User: How can a binder cover a greasy protein surface that is interrupted and edged by charges? My target is an Abi-like protein from a marine sediment metagenome, possibly a single domain.

Target sequence: MINFLNIKKIQNILERTDSNNISKDCFGIDEKILSSWIHTLVYIRNLCAHHSRIWNRTLAIKPKVPNKLAEWKGISSSKIFCIFLIFKKLIIMPGEWENFKNNLLQLLEEHNDIDIKRMGFPDDWGDRINSI

Starting 71-residue minibinder: MSKSEFAAVRFLILIFSASSIVIVIVLYAAVAKSGKKNPKLEEEIVEALQEQDKEVEKAWKEMEELEKKEQ

Co-folded model of the target and the binder:
């Protein structure tokens, strides 16, 4: 029996805290958006832990699309690229985000044979990752 | 291991690490906003973090075993 990270335990913790203050004050997003994004990230983490093919996968647990973030315009919520926009928003320590971003850029540079369009990358993906 | 398989493994590690970091950031923010209002909630958060650490370690070991099989 596979032991997944318990999404219900994490969601219960968030519900017992003032999740509206956390989502708005710490991350600048609505609490329903934050809850949806955490659910998707737990799902993604569990897929990675089982060494599932993730780069081509259509997401079974799609994140809610935020209506106030222009960088999400035209982005598929069923492909992996939107997860990077979630990371950009939630990794609020700039050094940690820059480290992740640089590692991603280096990986894609070193492996330019990856078909990133199938992963949901738009033509202007660099602008979306690099924007403030 | 082929070039594309190596890239896929690096991609998995990158996403796994980042998703784990984000979950910890959110849980830490929850603890910080709570303060000392609810000791039971603090204990549950610590337990969730410990469970996540065990899952990360398990995932790392499984990745290492898959690399050995592919070599």
């Amino acid at each position: 029996m596979i032991n997944f990270l318990n999404i219900k335990k994490i969601q219960n913790i968030l519900e017992r805290t003032d999740s509206n203050n956390i989502s708005k004050d710490c991350f600048g997003i609505d609490e329903k958006i934050l809850s949806s994004w955490i659910h998707t990230l737990v799902y993604i983490r569990n897929l990675c832990a089982h060494h599932s093919r993730i780069w081509n996968r259509t997401l079974a647990i799609k994140p809610k699309v935020p209506n106030k973030l222009a960088e999400w315009k035209g982005i598929s919520s069923s492909k992996i690229f939107c997860i990077f926009l979630i990371f950009k928003k939630l990794i609020i320590m700039p050094g940690e985000w820059e480290n992740f971003k640089n590692n991603l850029l280096q990986l894609l540079e070193e492996h330019n044979d990856i078909d990133i369009k199938r992963m949901g990358f738009p033509d202007d993906w660099g602008d979306r990752i690099n924007s403030i | 291991m082929s070039k594309s398989e190596f890239a896929a493994v690096r991609f998995l590690i990158l996403i796994f690490s980042a998703s784990s970091i984000v979950i910890v950031i959110v849980l830490y923010a929850a603890v910080a906003k709570s303060g000392k209002k609810n000791p039971k909630l603090e204990e549950e958060i610590v337990e969730a973090l410990q469970e996540q650490d065990k899952e990360v370690e398990k995932a790392w070991k499984e990745m290492e075993e898959l690399e050995k099989k592919e070599q």

Reply: It needs to bury nonpolar groups while leaving charges a partner or access to water. All structures and binding effects here are computational predictions, not measurements. The binder's first helix, including positions 3 to 34, makes most of the contact; positions 41 to 66 lie in its second. Each candidate is built on the reference, the best design so far, and its mutations carry forward only if it ranks higher.

User: What does E47→A + M63→K do?

Reply: The ranking is essentially unchanged. Position 47 has no steady partner either way, and K63 newly hydrogen-bonds to target H51 without evident benefit.

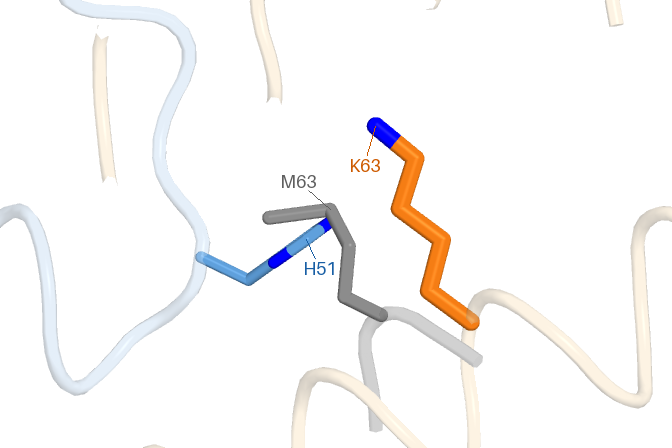
M63→K beside target H51, with the old side chain gray, the new orange and target residues blue. Dashes in these pictures mark polar contacts in a single prediction; the text counts only contacts that most of the models share.

User: And A7→N + R10→N + Q52→M?

Reply: It comes out about level. Position 7 leaves target H111 for R53, W55 and the I54 backbone, while N10 loses arginine's salt bridge to target E110. M52 remains peripheral. Gains and losses may cancel.

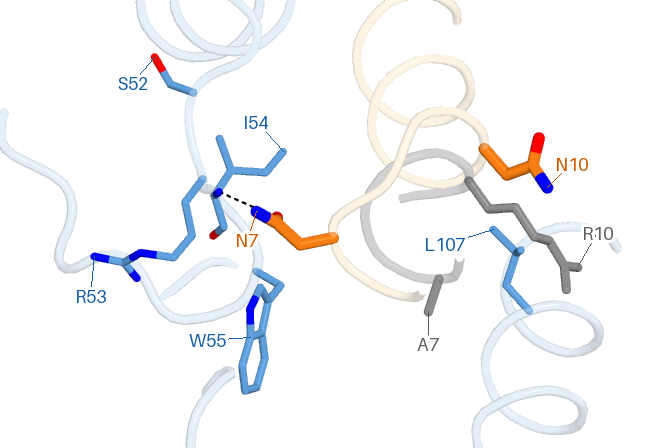
A7→N + R10→N near target R53, I54, W55 and L107.

User: L12→V + L14→S + V22→Y?

Reply: This ranks far lower, with no reliable pose. Serine may leave target F100 and L104 uncovered, or tyrosine may crowd valine's site by target F87 and L90, but the effects are inseparable.

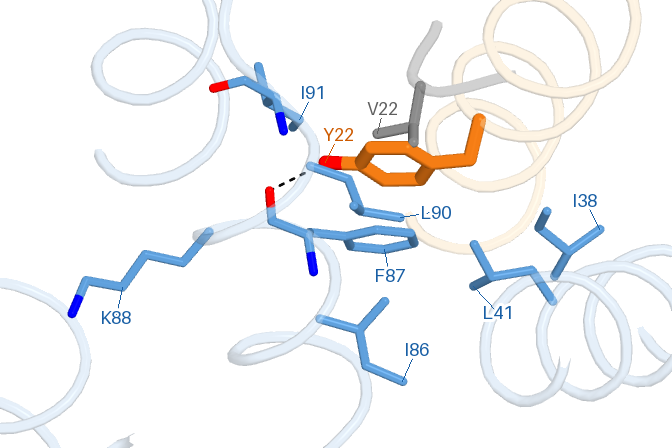
V22→Y among target L41, F87, L90 and I91.

User: How about R10→H + A48→G + E51→I?

Reply: It comes out behind in the prediction, and its placement is uncertain. Of these positions, only R10 has steady target contacts beforehand, though glycine could also loosen the second helix.

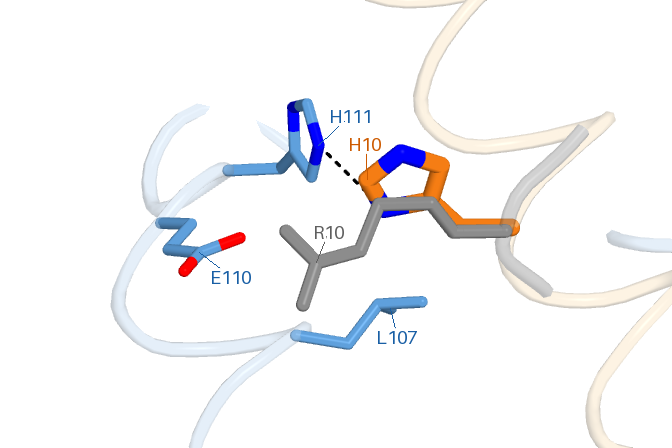
R10→H near target L107, E110 and H111.

User: R10→N + Q52→I?

Reply: Predicted binding hardly changes. I52 meets target L5, while binder positions 10 and 20 lose polar bonds to target E110, H111 and R45. The arginine again looks replaceable.

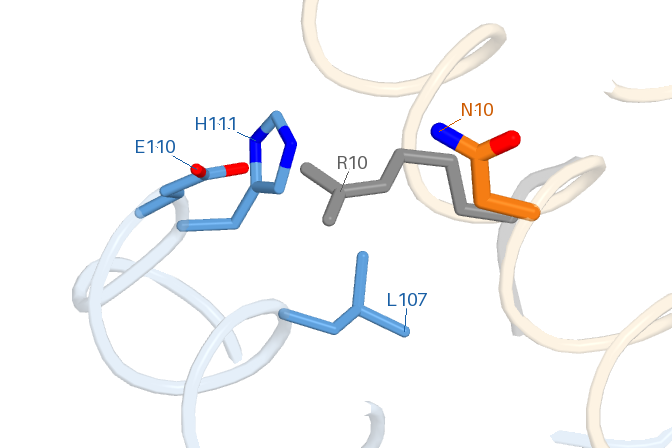
R10→N beside target L107, E110 and H111.

User: I15→A + E44→Y + V56→L?

Reply: These are predicted to impair binding greatly, and no dependable pose emerges. Binder I15 normally nestles against target C48, I54, I80 and F84, so alanine plausibly leaves a cavity, though the other mutations may contribute.

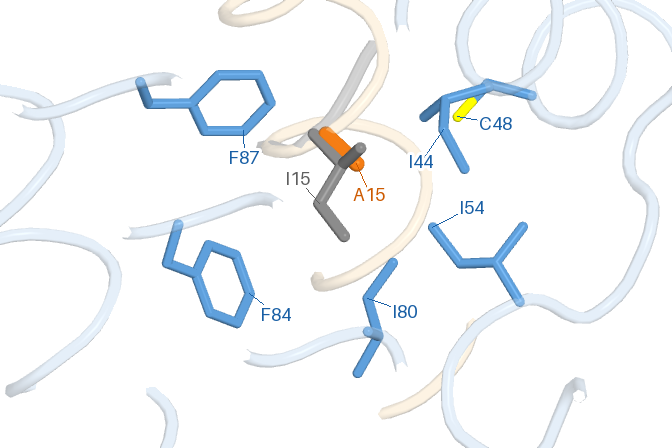
I15→A among target C48, I54, I80 and F84.

User: What about S19→T + L41→A?

Reply: It roughly ties with the reference. Serine touches only target F87, whereas threonine also reaches target L41, I44 and R45. Binder A41 largely withdraws from target I13, possibly offsetting that.

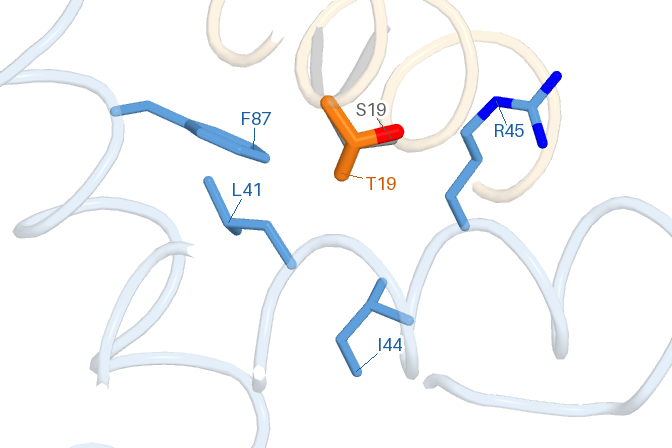
S19→T among target L41, I44, R45 and F87.

User: K33→R + Q52→T?

Reply: The rank holds steady. Arginine preserves lysine's positive charge and salt bridge to target D25, and T52 gives up only a glancing contact with target R45.

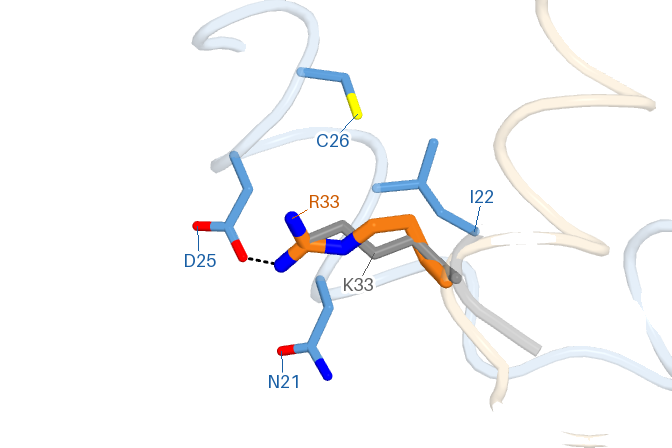
K33→R beside target I22 and D25.

User: R10→Y + E44→K?

Reply: This is neither ahead nor behind. Tyrosine lies against target L107 and H111, perhaps compensating for the lost salt bridge. Position 44 stops brushing target K9.

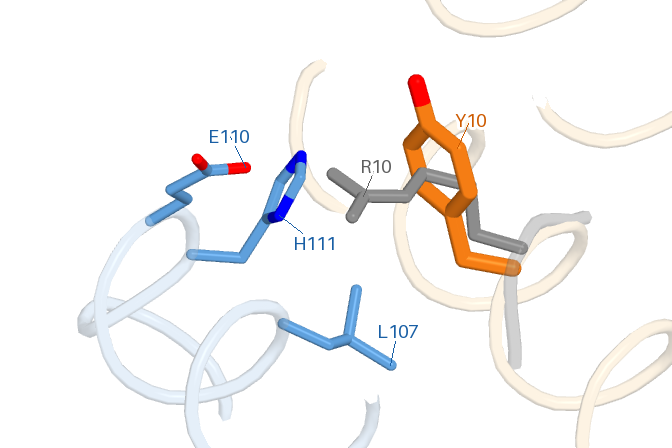
R10→Y near target L107, E110 and H111.

User: F11→Y + I15→Q?

Reply: The pair falls far behind in the prediction, without a trustworthy pose. Both original residues contact target I54, I80 and F84, where burying new polar groups is probably costly.

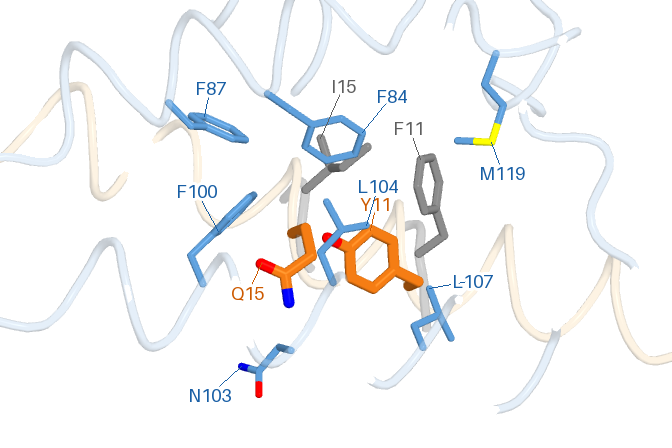
F11→Y + I15→Q near target F84, F87, F100 and L107.

User: S19→I alone?

Reply: It ranks higher and becomes the reference. Isoleucine keeps serine's contact with target F87 and adds L41, I44 and R45. Threonine reaches these too, so a larger, wholly nonpolar side chain may be the advantage, although threonine's accompanying mutation clouds the comparison.

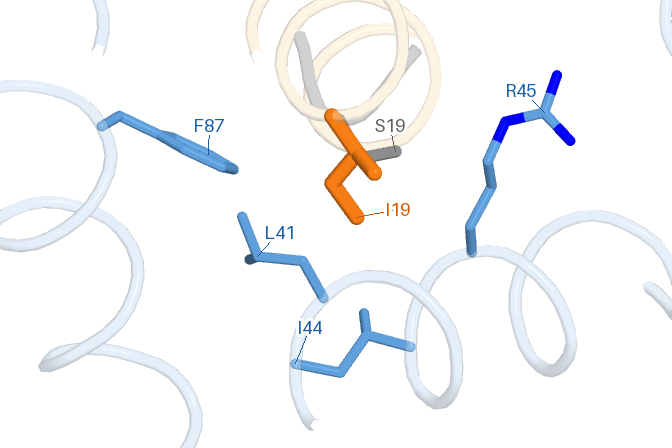
S19→I among target L41, I44, R45 and F87.

User: R10→H + L14→E + I23→L?

Reply: Together they are predicted to impair binding. E14 keeps target N103 but loses F100 and L104, hydrophobic neighbours that probably suit a charge poorly. H10 loses the bridge to target E110, and position 23 shifts from target I10 to I38.

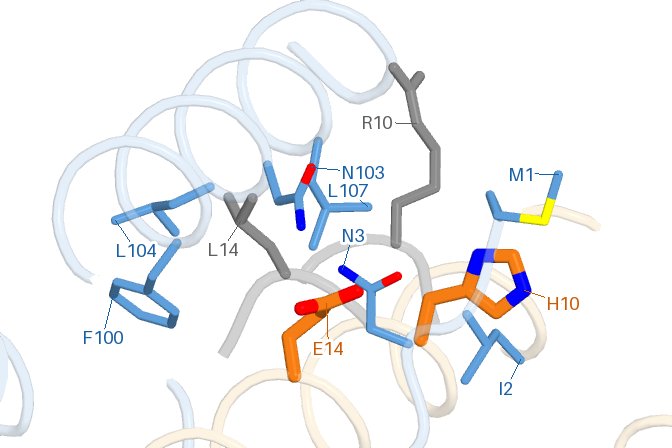
L14→E + R10→H near target F100, N103, L104 and L107.

User: A8→M + F16→Q + I45→V?

Reply: The prediction barely moves. M8 still touches target W55, and V45 rests on target I13. Q16 retains target C48 but loses R45, suggesting the ring is dispensable here.

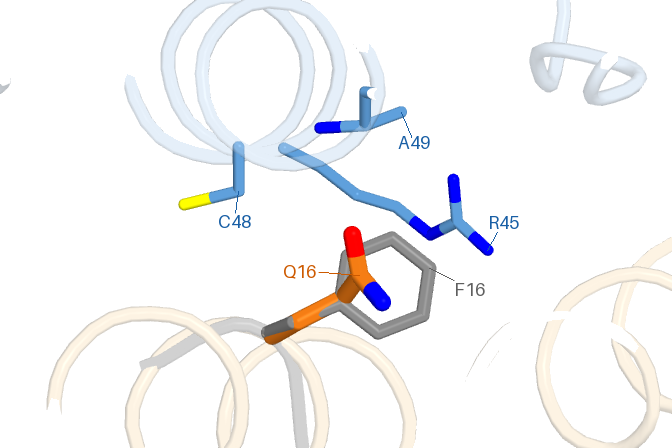
F16→Q beside target R45, C48 and A49.

User: K3→H + A8→F + V22→M?

Reply: This candidate ranks lower. H3 gains a hydrogen bond to target H111, F8 adds target R53, and M22 adds target I86, while binder I15 loses target I83. The contacts offer no clear explanation; crowding at 22 is possible.

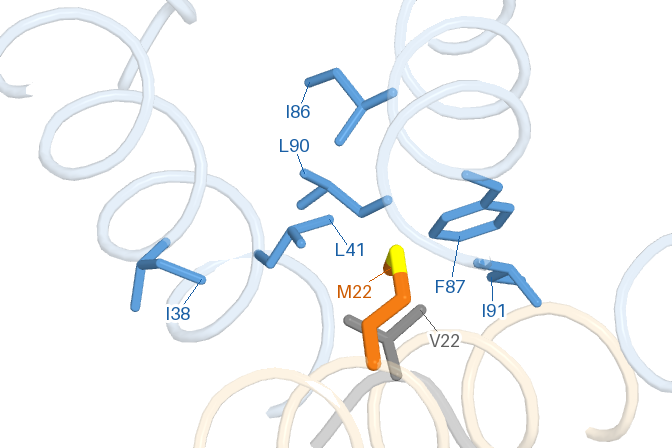
V22→M among target L41, I86, F87 and L90.

User: What happens with A7→F + L12→M?

Reply: It comes out ahead in the prediction, and both mutations join the reference. Alanine touches target H111 and I114; the ring extends to W55, L107, L108 and M119 as well. M12 keeps target C48 and H51 but loses I54. Burying the ring is a plausible cause, though neither mutation is isolated.

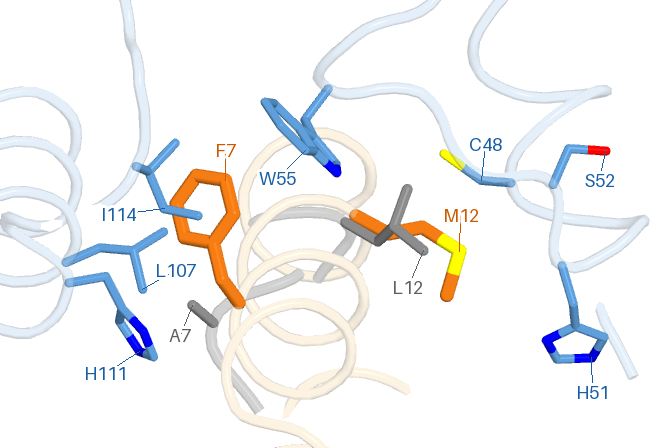
A7→F + L12→M near target C48, H51, W55, L107 and H111.

User: F16→Y + A29→E + A59→F?

Reply: This set is predicted to improve binding and carries forward. Y16 stays against target R45 and C48, adding a hydrogen bond to R45. E29 remains on target C26, and F59 newly grazes target C48 and A49. Elsewhere, binder E51 pairs with target K9, while binder K33 loses its bridge to target D25. Credit cannot be divided.

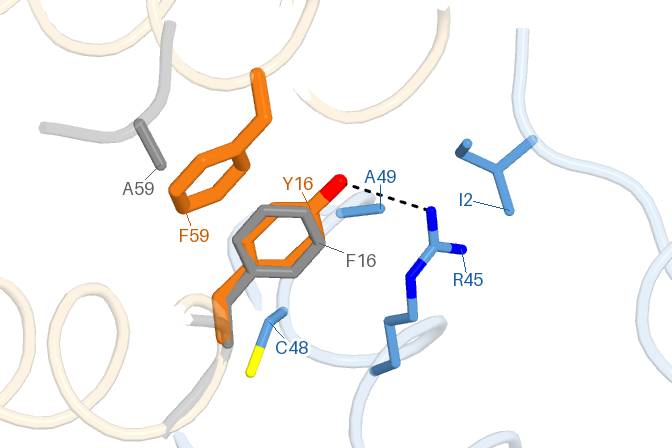
F16→Y + A59→F near target R45, C48 and A49.

User: F11→S + I45→A?

Reply: It ranks about the same, so the reference stands. S11 keeps target W55 but abandons I54, I80, F84, L107 and M119, and A45 scarcely reaches target I13. The contacts do not explain why such losses are tolerated.

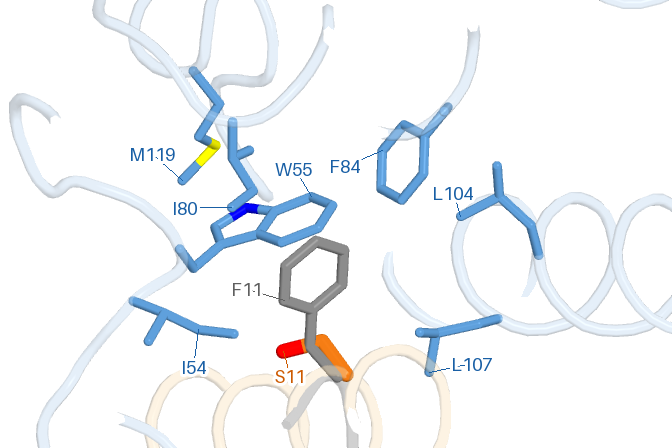
F11→S among target I54, W55, I80 and F84.

User: V22→A + S34→T?

Reply: The pair ranks higher, giving a new reference. A22 keeps target L90 but releases L41, F87 and I91, and T34 eases off target T17. Meanwhile, binder V26 gains target I38, and binder S20 hydrogen-bonds to target R45. A smaller residue may let the helix settle, consistent with the tyrosine and methionine results, but position 22 never changes alone.

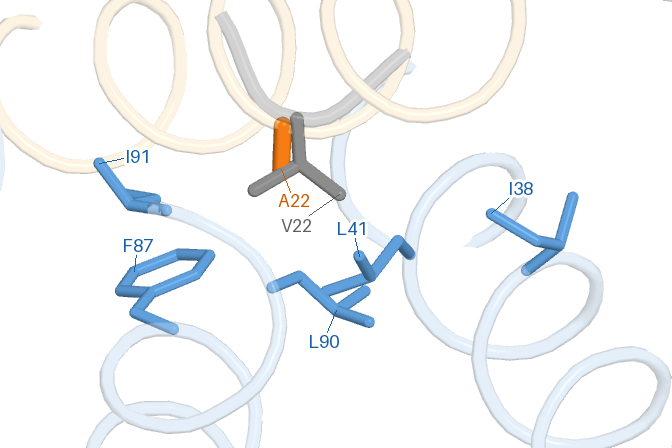
V22→A among target L41, F87, L90 and I91.

User: F7→L + R10→K?

Reply: It comes out behind in the prediction. Leucine loses the ring's contacts with target L108 and M119. Lysine keeps the bridge to target E110 but loses the hydrogen bond to H111. Since position 10 tolerates other replacements, the missing ring seems the likelier cause.

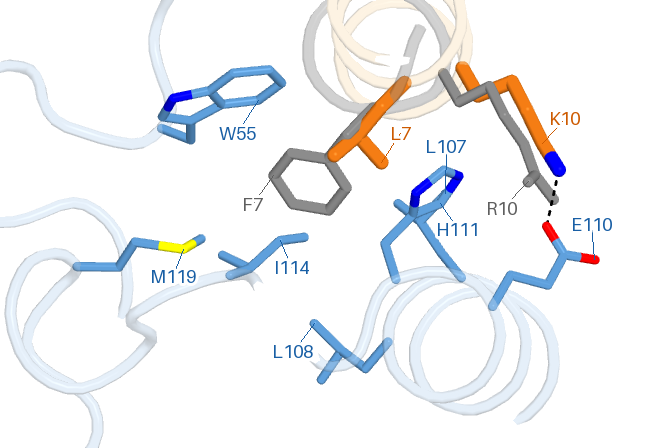
F7→L + R10→K near target L108, E110, H111 and M119.

User: Which design is best overall?

Reply: The one carrying A7→F + L12→M + F16→Y + S19→I + V22→A + A29→E + S34→T + A59→F. It ranks far higher than the start, with a confidently predicted interface.

Final sequence: MSKSEFFAVRFMILIYSAISIAIVIVLYEAVAKTGKKNPKLEEEIVEALQEQDKEVEKFWKEMEELEKKEQ

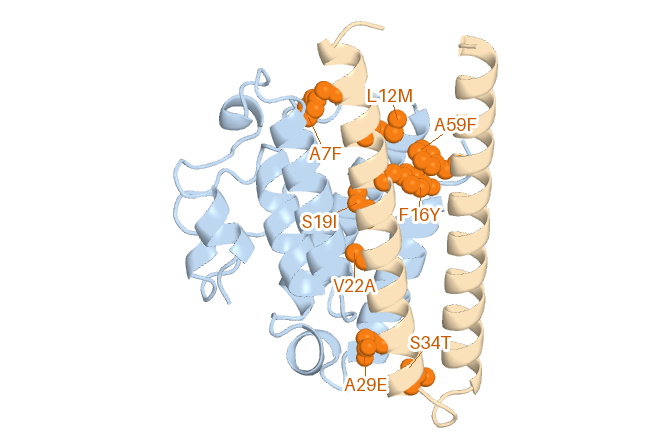
The final complex, with the target pale blue, the binder pale orange and mutated side chains as orange spheres.

User: What does this target want from a binder?

Reply: The predictions favor a hydrophobic helix face with carefully placed bulk. The cleanest evidence supports isoleucine at binder position 19, against target L41, I44 and F87. Combined mutations suggest phenylalanine at 7, nonpolar side chains at 14 and 15, and something small at 22. Methionine at 12 and tyrosine at 16 accompany gains near target C48, while binder I25 and V26 cover target F27.

Around the edge, the model pairs binder R10 and K33 with target E110 and D25, and second-helix glutamates with target K9 and R16. Contacts alone do not establish importance, however: R10 and even the extensively packed F11 can be replaced without losing rank. The predictions argue mainly against combinations that put polar residues at 14 or 15, shrink 15, or enlarge 22.